# Side-chain swaps in an antibody Fv against a MoaD/ThiS family protein

Target, a MoaD/ThiS family protein from a Sphingobacteriaceae bacterium: MEDIRIDLYGVLAEIAGKQQLIYSNIKDIHSLKKKVNTNFPEMDAYNYIIAINNMIVHENVQIPLGSSIALMPPFSGG

Starting Fv: VH: EVQLQQSGPGLVKPSQTLSLTCAISGDSFTNTNVDWNWIRQSPSRGLEWLGRTAYRAMWLNDYAVSVKSRITINPDTSKNQFSLQLNSVTPEDTAVYYCARLYIKSRDGEVINLYDVWGQGTMVTVSS VL: QAVVTQPASVSGSPGQSITISCTGTSSKIEQLDGVSWYQQHPGKAPKLIIYETSKRPSGISYRFSGSKSGNTASLTISGLQAEDEANYYCSSDYSPGSFGGGTKVTVL

The predicted pose of the binder on its target:
Amino acid sequence: MEDIRIDLYGVLAEIAGKQQLIYSNIKDIHSLKKKVNTNFPEMDAYNYIIAINNMIVHENVQIPLGSSIALMPPFSGG
Amino acid sequence: EVQLQQSGPGLVKPSQTLSLTCAISGDSFTNTNVDWNWIRQSPSRGLEWLGRTAYRAMWLNDYAVSVKSRITINPDTSKNQFSLQLNSVTPEDTAVYYCARLYIKSRDGEVINLYDVWGQGTMVTVSS
Amino acid sequence: QAVVTQPASVSGSPGQSITISCTGTSSKIEQLDGVSWYQQHPGKAPKLIIYETSKRPSGISYRFSGSKSGNTASLTISGLQAEDEANYYCSSDYSPGSFGGGTKVTVL
Repeated sequence: MEDIRIDLYGVLAEIAGKQQLIYSNIKDIHSLKKKVNTNFPEMDAYNYIIAINNMIVHENVQIPLGSSIALMPPFSGG
Repeated sequence: EVQLQQSGPGLVKPSQTLSLTCAISGDSFTNTNVDWNWIRQSPSRGLEWLGRTAYRAMWLNDYAVSVKSRITINPDTSKNQFSLQLNSVTPEDTAVYYCARLYIKSRDGEVINLYDVWGQGTMVTVSS
Repeated sequence: QAVVTQPASVSGSPGQSITISCTGTSSKIEQLDGVSWYQQHPGKAPKLIIYETSKRPSGISYRFSGSKSGNTASLTISGLQAEDEANYYCSSDYSPGSFGGGTKVTVL
């Protein structure tokens, strides 16, 4: 069971109160969003962008083991 | 061996823009396990984080609230450098400015964050 | 607000051991995450001496040790030497951009 590190930027890091999250047993984007939005309901309002291994994803895809994941606001963080 | 080399003027007049550059050697600027930071230090405030830049499918910046209206951090991948611009400076901006790499790793369900490489520092005085 | 606090100064005689504390300040934090410690001599950049609470990077003397209990981390310098006179800063993995206020170590 591999852990996934999720890097947070902009207002998302402010909402979480930290710059990274770690979750286990997350295998796809749908599961990732469900976990994040359950733990941080305020983030759902932002329609945040997800990047896997430096590529923005818009669809439910599998998350390869050892992936780098970032969540960012839909506009430049700032 | 990762090294950070700073450059930029040490004297800036009030109301002007402070500009510094940090050159990176021995690492990829787009490494997803690092953030590239500017930190300053004065006797009254100690170590003060100013902001970061990172590449995660796009260039991302976060800035400290205290300077957010005046600061810009710009990556330049062609030169493997990142810069700091701080507008409308006052004597309160007098400090030693450092660039630093934050190295981020995960182990046993925990995130580990460490500033493992620092630039040599640039003393910047804001004075007429 | 600072996430962690440190004493302003600590002093000791050569050969003694001293301990510097790093304590979480938020009532919302039940336990301090891993801690890093930085040593800074006058005119020099900070240098990482402890990460993950107790691990030493290559080249750092065994005289430096770290530990954590609850929301307090500690840096211990044993066999105190004149060269240990410096400022020491801690940072928690919870908020890496928020350093403690620093502790000046004086060797008497």

Residues are numbered sequentially along each chain, and antibody residues are marked heavy or light. All structures were predicted, and every binding outcome was computed from them rather than measured.

The site combined target strand residues, including Arg5, Asp7, Gln20, Ile22 and Met72, with loop residues such as Asp3, Tyr9 and Asn54. Heavy CDR-H2 surrounded target Tyr9 and reached Asn54 and Met72, while CDR-H1 and CDR-H3 met at target Arg5. Light Pro96 rested against target Gln19. Each mutant was built from and compared with the incumbent, the best design up to that point.

## Heavy Tyr55Leu + heavy Ile104Leu + light Tyr94Lys

This mutant was predicted to have far lower affinity than the starting Fv. Heavy Tyr55 had lain against target Asn54, and heavy Ile104 against target Arg5 and Gln20, with a backbone hydrogen bond to Arg5. Light Tyr94 had only grazed target Gly17 and Lys18. No reliable pose emerged, so the loss could not be assigned among the removal of aromatic rings, the altered branching and the added charge.

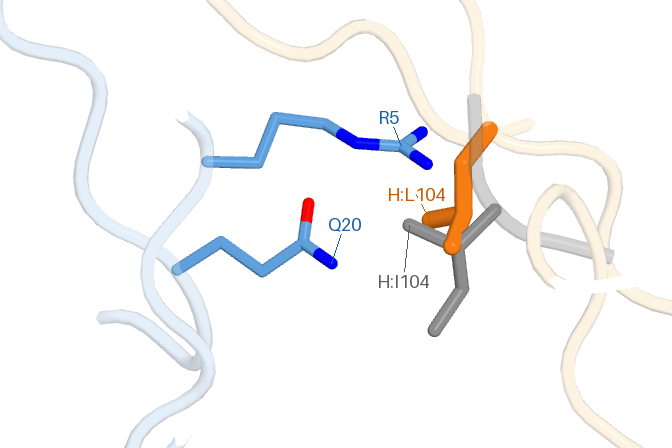
Heavy Ile104Leu beside target Arg5 and Gln20, with the old side chain gray, the new one orange and target residues blue. Dashes in these pictures mark polar contacts in a single prediction; some don't hold up in repeat predictions, and the text doesn't count them.

## Heavy Thr30Ser + heavy Arg56Lys + light Tyr94Arg

For this variant, predicted affinity fell steeply. Heavy Arg56 in CDR-H2 had formed a salt bridge with target Asp7, hydrogen-bonded to Tyr9 and packed against Tyr9 and Ala70. Heavy Thr30 and light Tyr94 had made only glancing contacts. Lysine keeps arginine's charge but lacks its flat guanidinium group, which may have mattered, although the uncertain pose left the cause open.

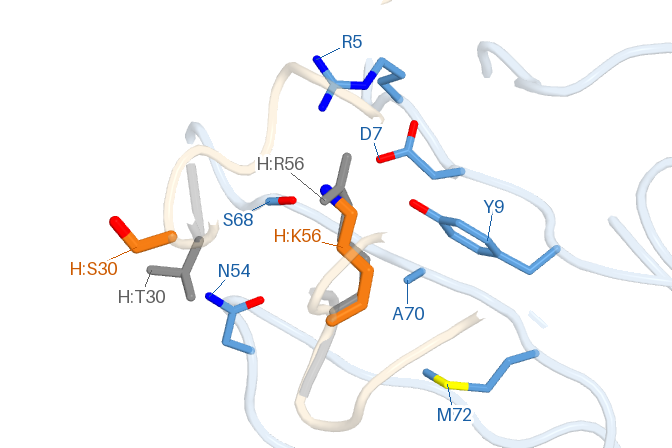
Heavy Arg56Lys and Thr30Ser with target Arg5, Asp7, Tyr9, Asn54 and Ala70.

## Heavy Arg56Gly + heavy Gly109Ser + heavy Val111Ile

Upon these swaps, the modelled complex formed far less readily. Glycine removed the side chain that had engaged target Asp7 and Tyr9. The CDR-H3 swaps enlarged heavy Gly109, whose backbone had bonded to target Asp3, and heavy Val111, which had sat against target Gln20 and Ile22. The missing arginine was a plausible cause, but it was not isolated and no dependable pose was found.

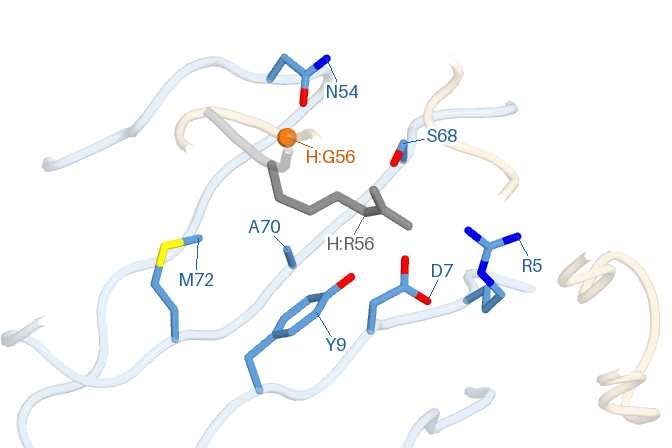
Heavy Arg56Gly laid onto the earlier design's pose, near target Arg5, Asp7, Tyr9 and Ala70.

## Heavy Tyr55Val

Heavy Tyr55Val was predicted to reduce affinity sharply, and the Fv could no longer be placed with confidence. The tyrosine had packed against target Asn54, and the short, branched valine probably could neither cover that surface nor support CDR-H2 in the same way. The earlier mutant carrying leucine here was consistent with a preference for the ring.

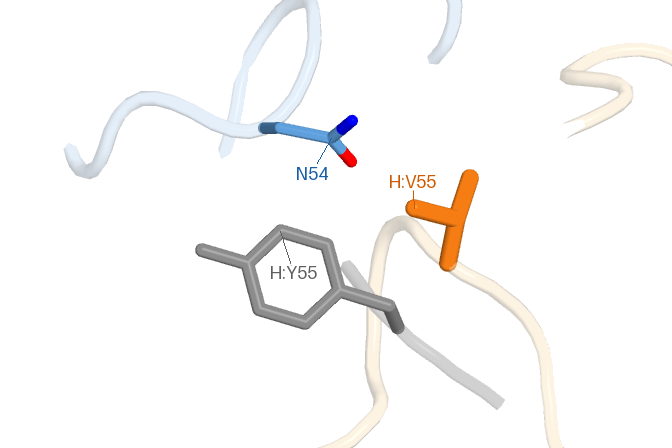
Heavy Tyr55Val beside target Asn54.

## Heavy Lys105Glu + heavy Glu110Ile + light Glu30Lys

For this variant, predicted affinity rose, and it became the incumbent. Before and after, heavy residue 105 only brushed target Arg5, heavy residue 110 only brushed target Ile22, and light residue 30 had no stable contact. Neighbouring heavy Ser106, however, now packed against target Arg5. An acid near arginine and a hydrophobic group near isoleucine both made chemical sense, but no single swap could be credited.

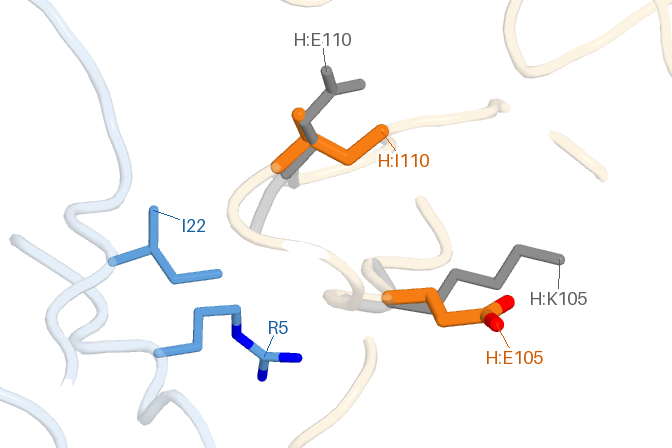
Heavy Lys105Glu and Glu110Ile with target Arg5 and Ile22.

## Heavy Ser106Thr

Upon heavy Ser106Thr, the modelled complex formed about as readily, and serine was retained. This CDR-H3 residue exchanged its contact with target Arg5 for one with Ile22, a suitable partner for the added methyl group. Heavy Asp62 also gained packing against target Tyr9. The changes apparently balanced out.

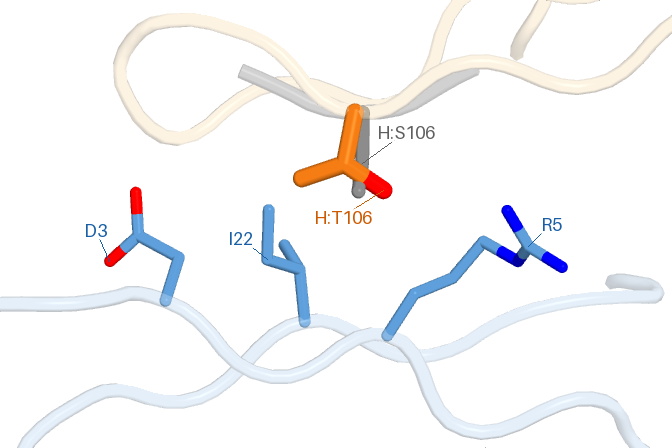
Heavy Ser106Thr with target Asp3, Arg5 and Ile22.

## Heavy Leu60Glu

Heavy Leu60Glu was predicted to lower affinity greatly and gave no trustworthy pose. The CDR-H2 leucine had nestled against target Tyr9 and Met72. A carboxylate on this aromatic and hydrophobic patch would probably shed water without finding a compensating charge.

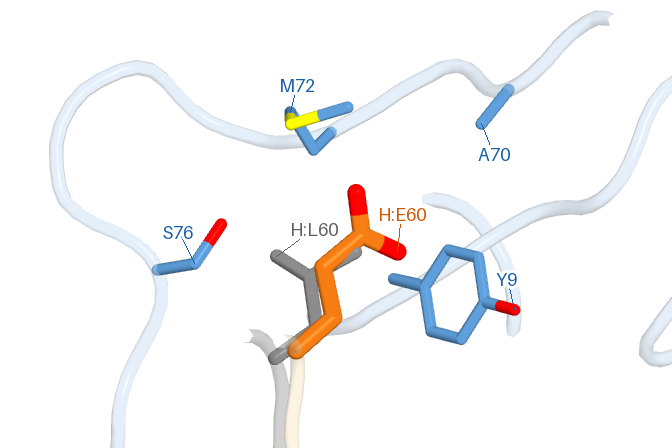
Heavy Leu60Glu laid onto the earlier design's pose, near target Tyr9, Ala70 and Met72.

## Heavy Arg56Lys

For heavy Arg56Lys alone, predicted affinity fell. Lysine kept the salt bridge to target Asp7 and the packing against Tyr9 and Ala70, and it avoided close approach to the like charge of Arg5. However, target Tyr9 lost its hydrogen bonds to both this residue and heavy Asp35, although heavy Asp62 now leaned against it. Heavy Ile104 also lost contact with target Gln20. Arginine thus appeared to supply a hydrogen-bonding geometry that charge alone could not replace.

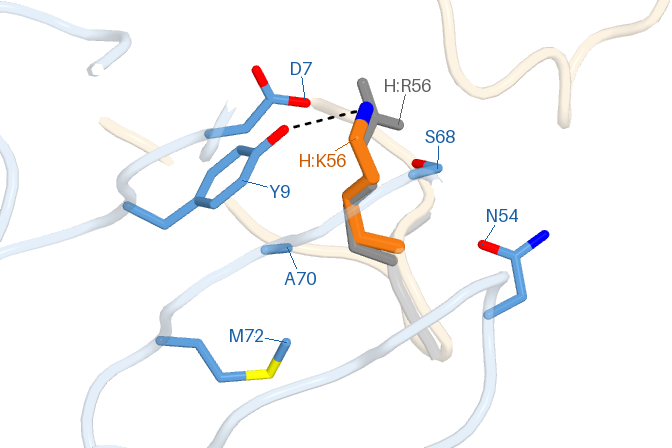
Heavy Arg56Lys with target Asp7, Tyr9 and Ala70.

## Heavy Asn33Gln + heavy Glu105Gln + heavy Ser106Met

Upon these swaps, the modelled complex formed much less readily, with no credible pose. All lay around target Arg5: heavy Asn33 had hydrogen-bonded to it, Glu105 had skimmed it and Ser106 had packed against it. Longer side chains may have crowded the arginine while a nearby negative charge was removed, but these effects were not separated.

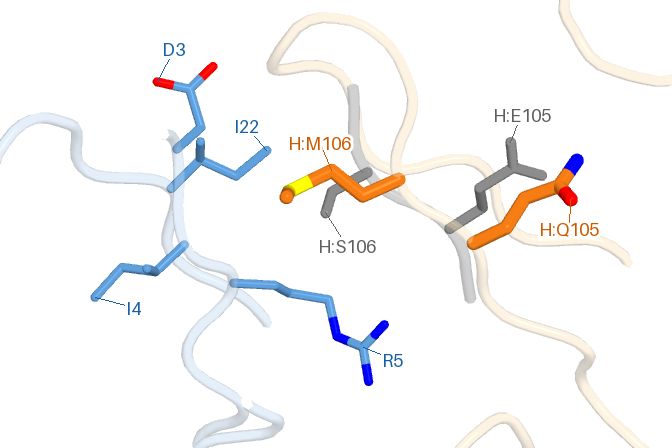
Heavy Ser106Met and Glu105Gln with target Asp3, Ile4, Arg5 and Ile22.

## Light Ser95Leu

Light Ser95Leu was predicted to enhance affinity and was carried forward. The CDR-L3 serine had made no lasting contact, whereas leucine just reached target Gly17. Heavy Val111 meanwhile lost a contact with target Arg5. A larger nonpolar group may have helped cover the edge of the site, though so light a touch explained the gain only in part.

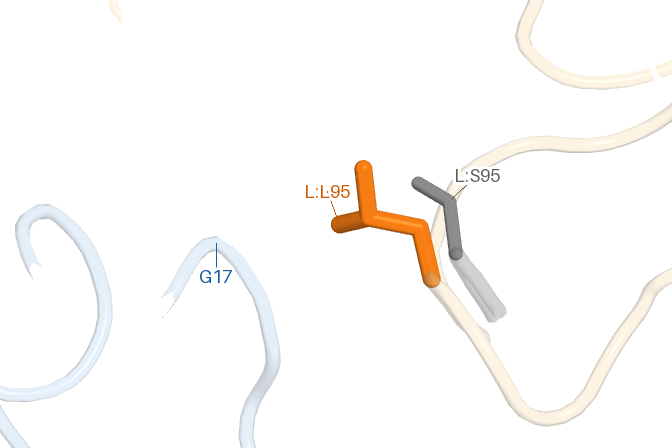
Light Ser95Leu beside target Gly17.

## Heavy Asp108Glu + light Leu95Ser + light Pro96Ser

For this variant, predicted affinity dropped. Light residue 95 lost its touch on target Gly17, and light residue 96 traded packing against target Gln19 for a hydrogen bond to the Gly17 backbone. Heavy residue 108 stayed marginal to target Asp3. Light Asp93 gained a salt bridge to target Lys18, light Tyr94 packed against that lysine, and heavy Asp62 met target Tyr9. These additions did not compensate. Undoing the favorable leucine probably contributed, and losing proline may have loosened CDR-L3.

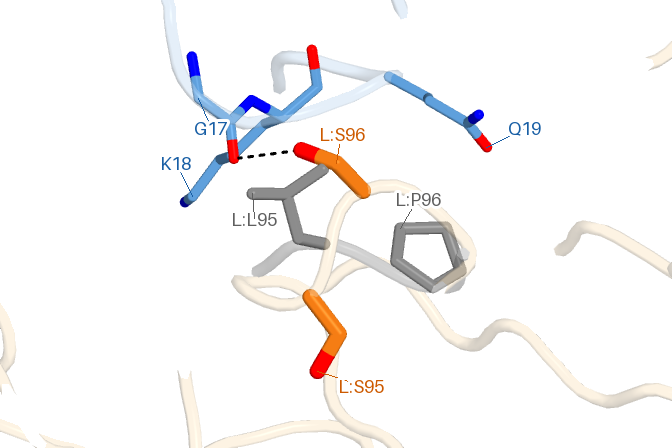
Light Pro96Ser and Leu95Ser with target Gly17, Lys18 and Gln19, the old binder laid onto the new pose.

## Light Gln31Asn

Upon light Gln31Asn, the modelled complex formed as readily as before, and the incumbent stood. Neither amide in CDR-L1 engaged the target steadily, so shortening the side chain likely changed little. A backbone hydrogen bond between heavy Thr30 and target Asn54 disappeared without evident cost.

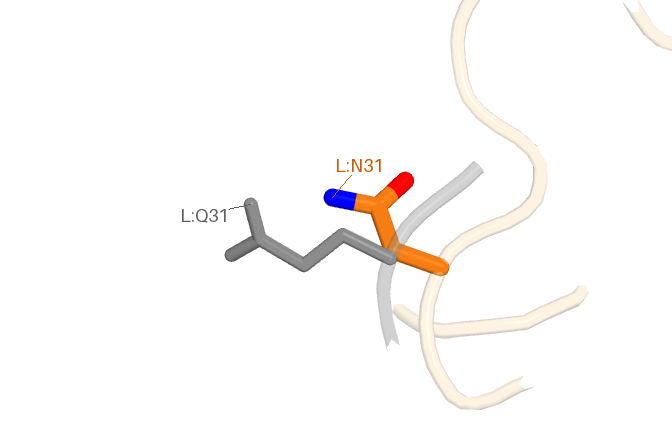
Light Gln31Asn, with no target residue close enough to be drawn.

## Heavy Gly109Glu

Heavy Gly109Glu was predicted to reduce affinity. The backbone hydrogen bond to target Asp3 survived, but the new carboxylate lay close to that acid, suggesting repulsion. Heavy Thr30 also lost its bond to target Asn54, and heavy Ala57 its packing against target Ile56.

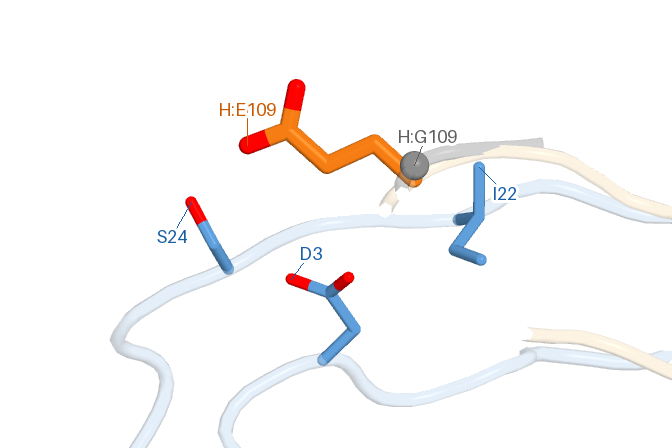
Heavy Gly109Glu with target Asp3, Ile22 and Ser24.

## Heavy Trp59Val

For heavy Trp59Val, predicted affinity rose, making this the incumbent. Neither side chain made steady contact with the target. The heavy Thr30 and Ala57 contacts lost in the preceding mutant were lost here too, as was a salt bridge from heavy Lys68 to target Glu14. The contacts therefore did not explain the gain. A smaller residue may have let CDR-H2 settle differently between heavy Met58 and Leu60.

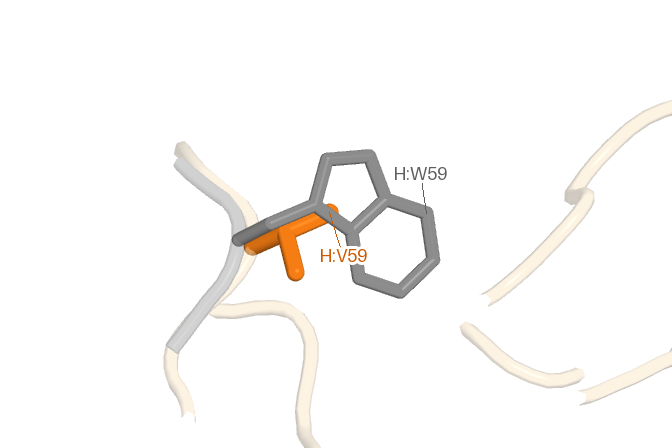
Heavy Trp59Val, with no target residue near enough to be shown.

## Heavy Asp108Gly

Upon heavy Asp108Gly, the modelled complex formed about as readily, and the swap was not kept. Both residues only grazed target Asp3, probably too lightly for removal of the like charge to matter. Light Tyr94 gained packing against target Lys18 without clear benefit.

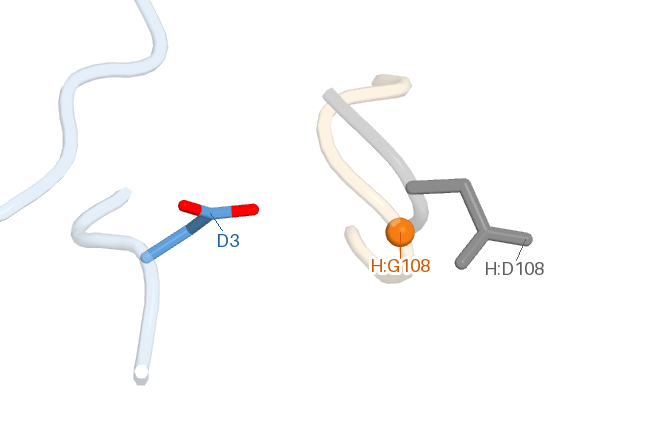
Heavy Asp108Gly beside target Asp3.

## The resulting design and the target's preferences

The best design carried heavy Trp59Val + Lys105Glu + Glu110Ile and light Glu30Lys + Ser95Leu. It had a confidently modelled interface and was predicted to bind far better than the starting Fv.

Final Fv: VH: EVQLQQSGPGLVKPSQTLSLTCAISGDSFTNTNVDWNWIRQSPSRGLEWLGRTAYRAMVLNDYAVSVKSRITINPDTSKNQFSLQLNSVTPEDTAVYYCARLYIESRDGIVINLYDVWGQGTMVTVSS VL: QAVVTQPASVSGSPGQSITISCTGTSSKIKQLDGVSWYQQHPGKAPKLIIYETSKRPSGISYRFSGSKSGNTASLTISGLQAEDEANYYCSSDYLPGSFGGGTKVTVL

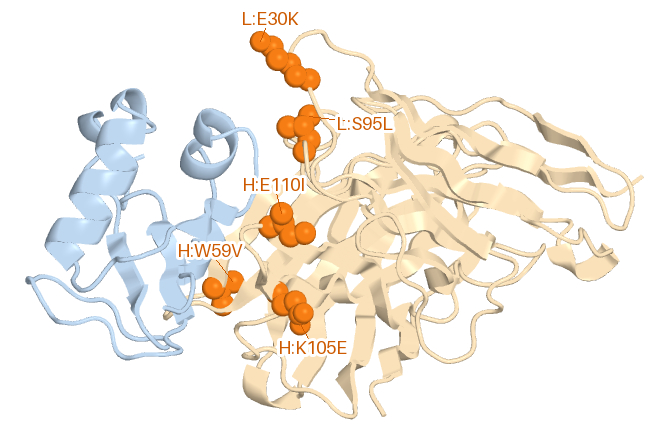
The final complex, with the target pale blue, the binder pale orange and side chains that differ from the start as orange spheres.

The predictions favored preserving the CDR-H2 core: arginine at heavy 56 for target Asp7 and Tyr9, tyrosine at heavy 55 against target Asn54, and hydrophobic leucine at heavy 60 against target Tyr9 and Met72. Heavy Asp35, Arg52 and Met58 supported this patch but were not varied. Target Arg5 was held by heavy Thr32, Asn33, Ile104 and a small residue at 106, while heavy Val111 and Asn113 engaged target Gln20.

Predicted gains came from the margins: leucine at light 95, valine at heavy 59, and the combination of heavy Glu105, heavy Ile110 and light Lys30. The models disfavored acids at heavy 60 or 109, valine at heavy 55 and even conservative lysine at heavy 56. Extra contacts alone did not ensure better predicted binding.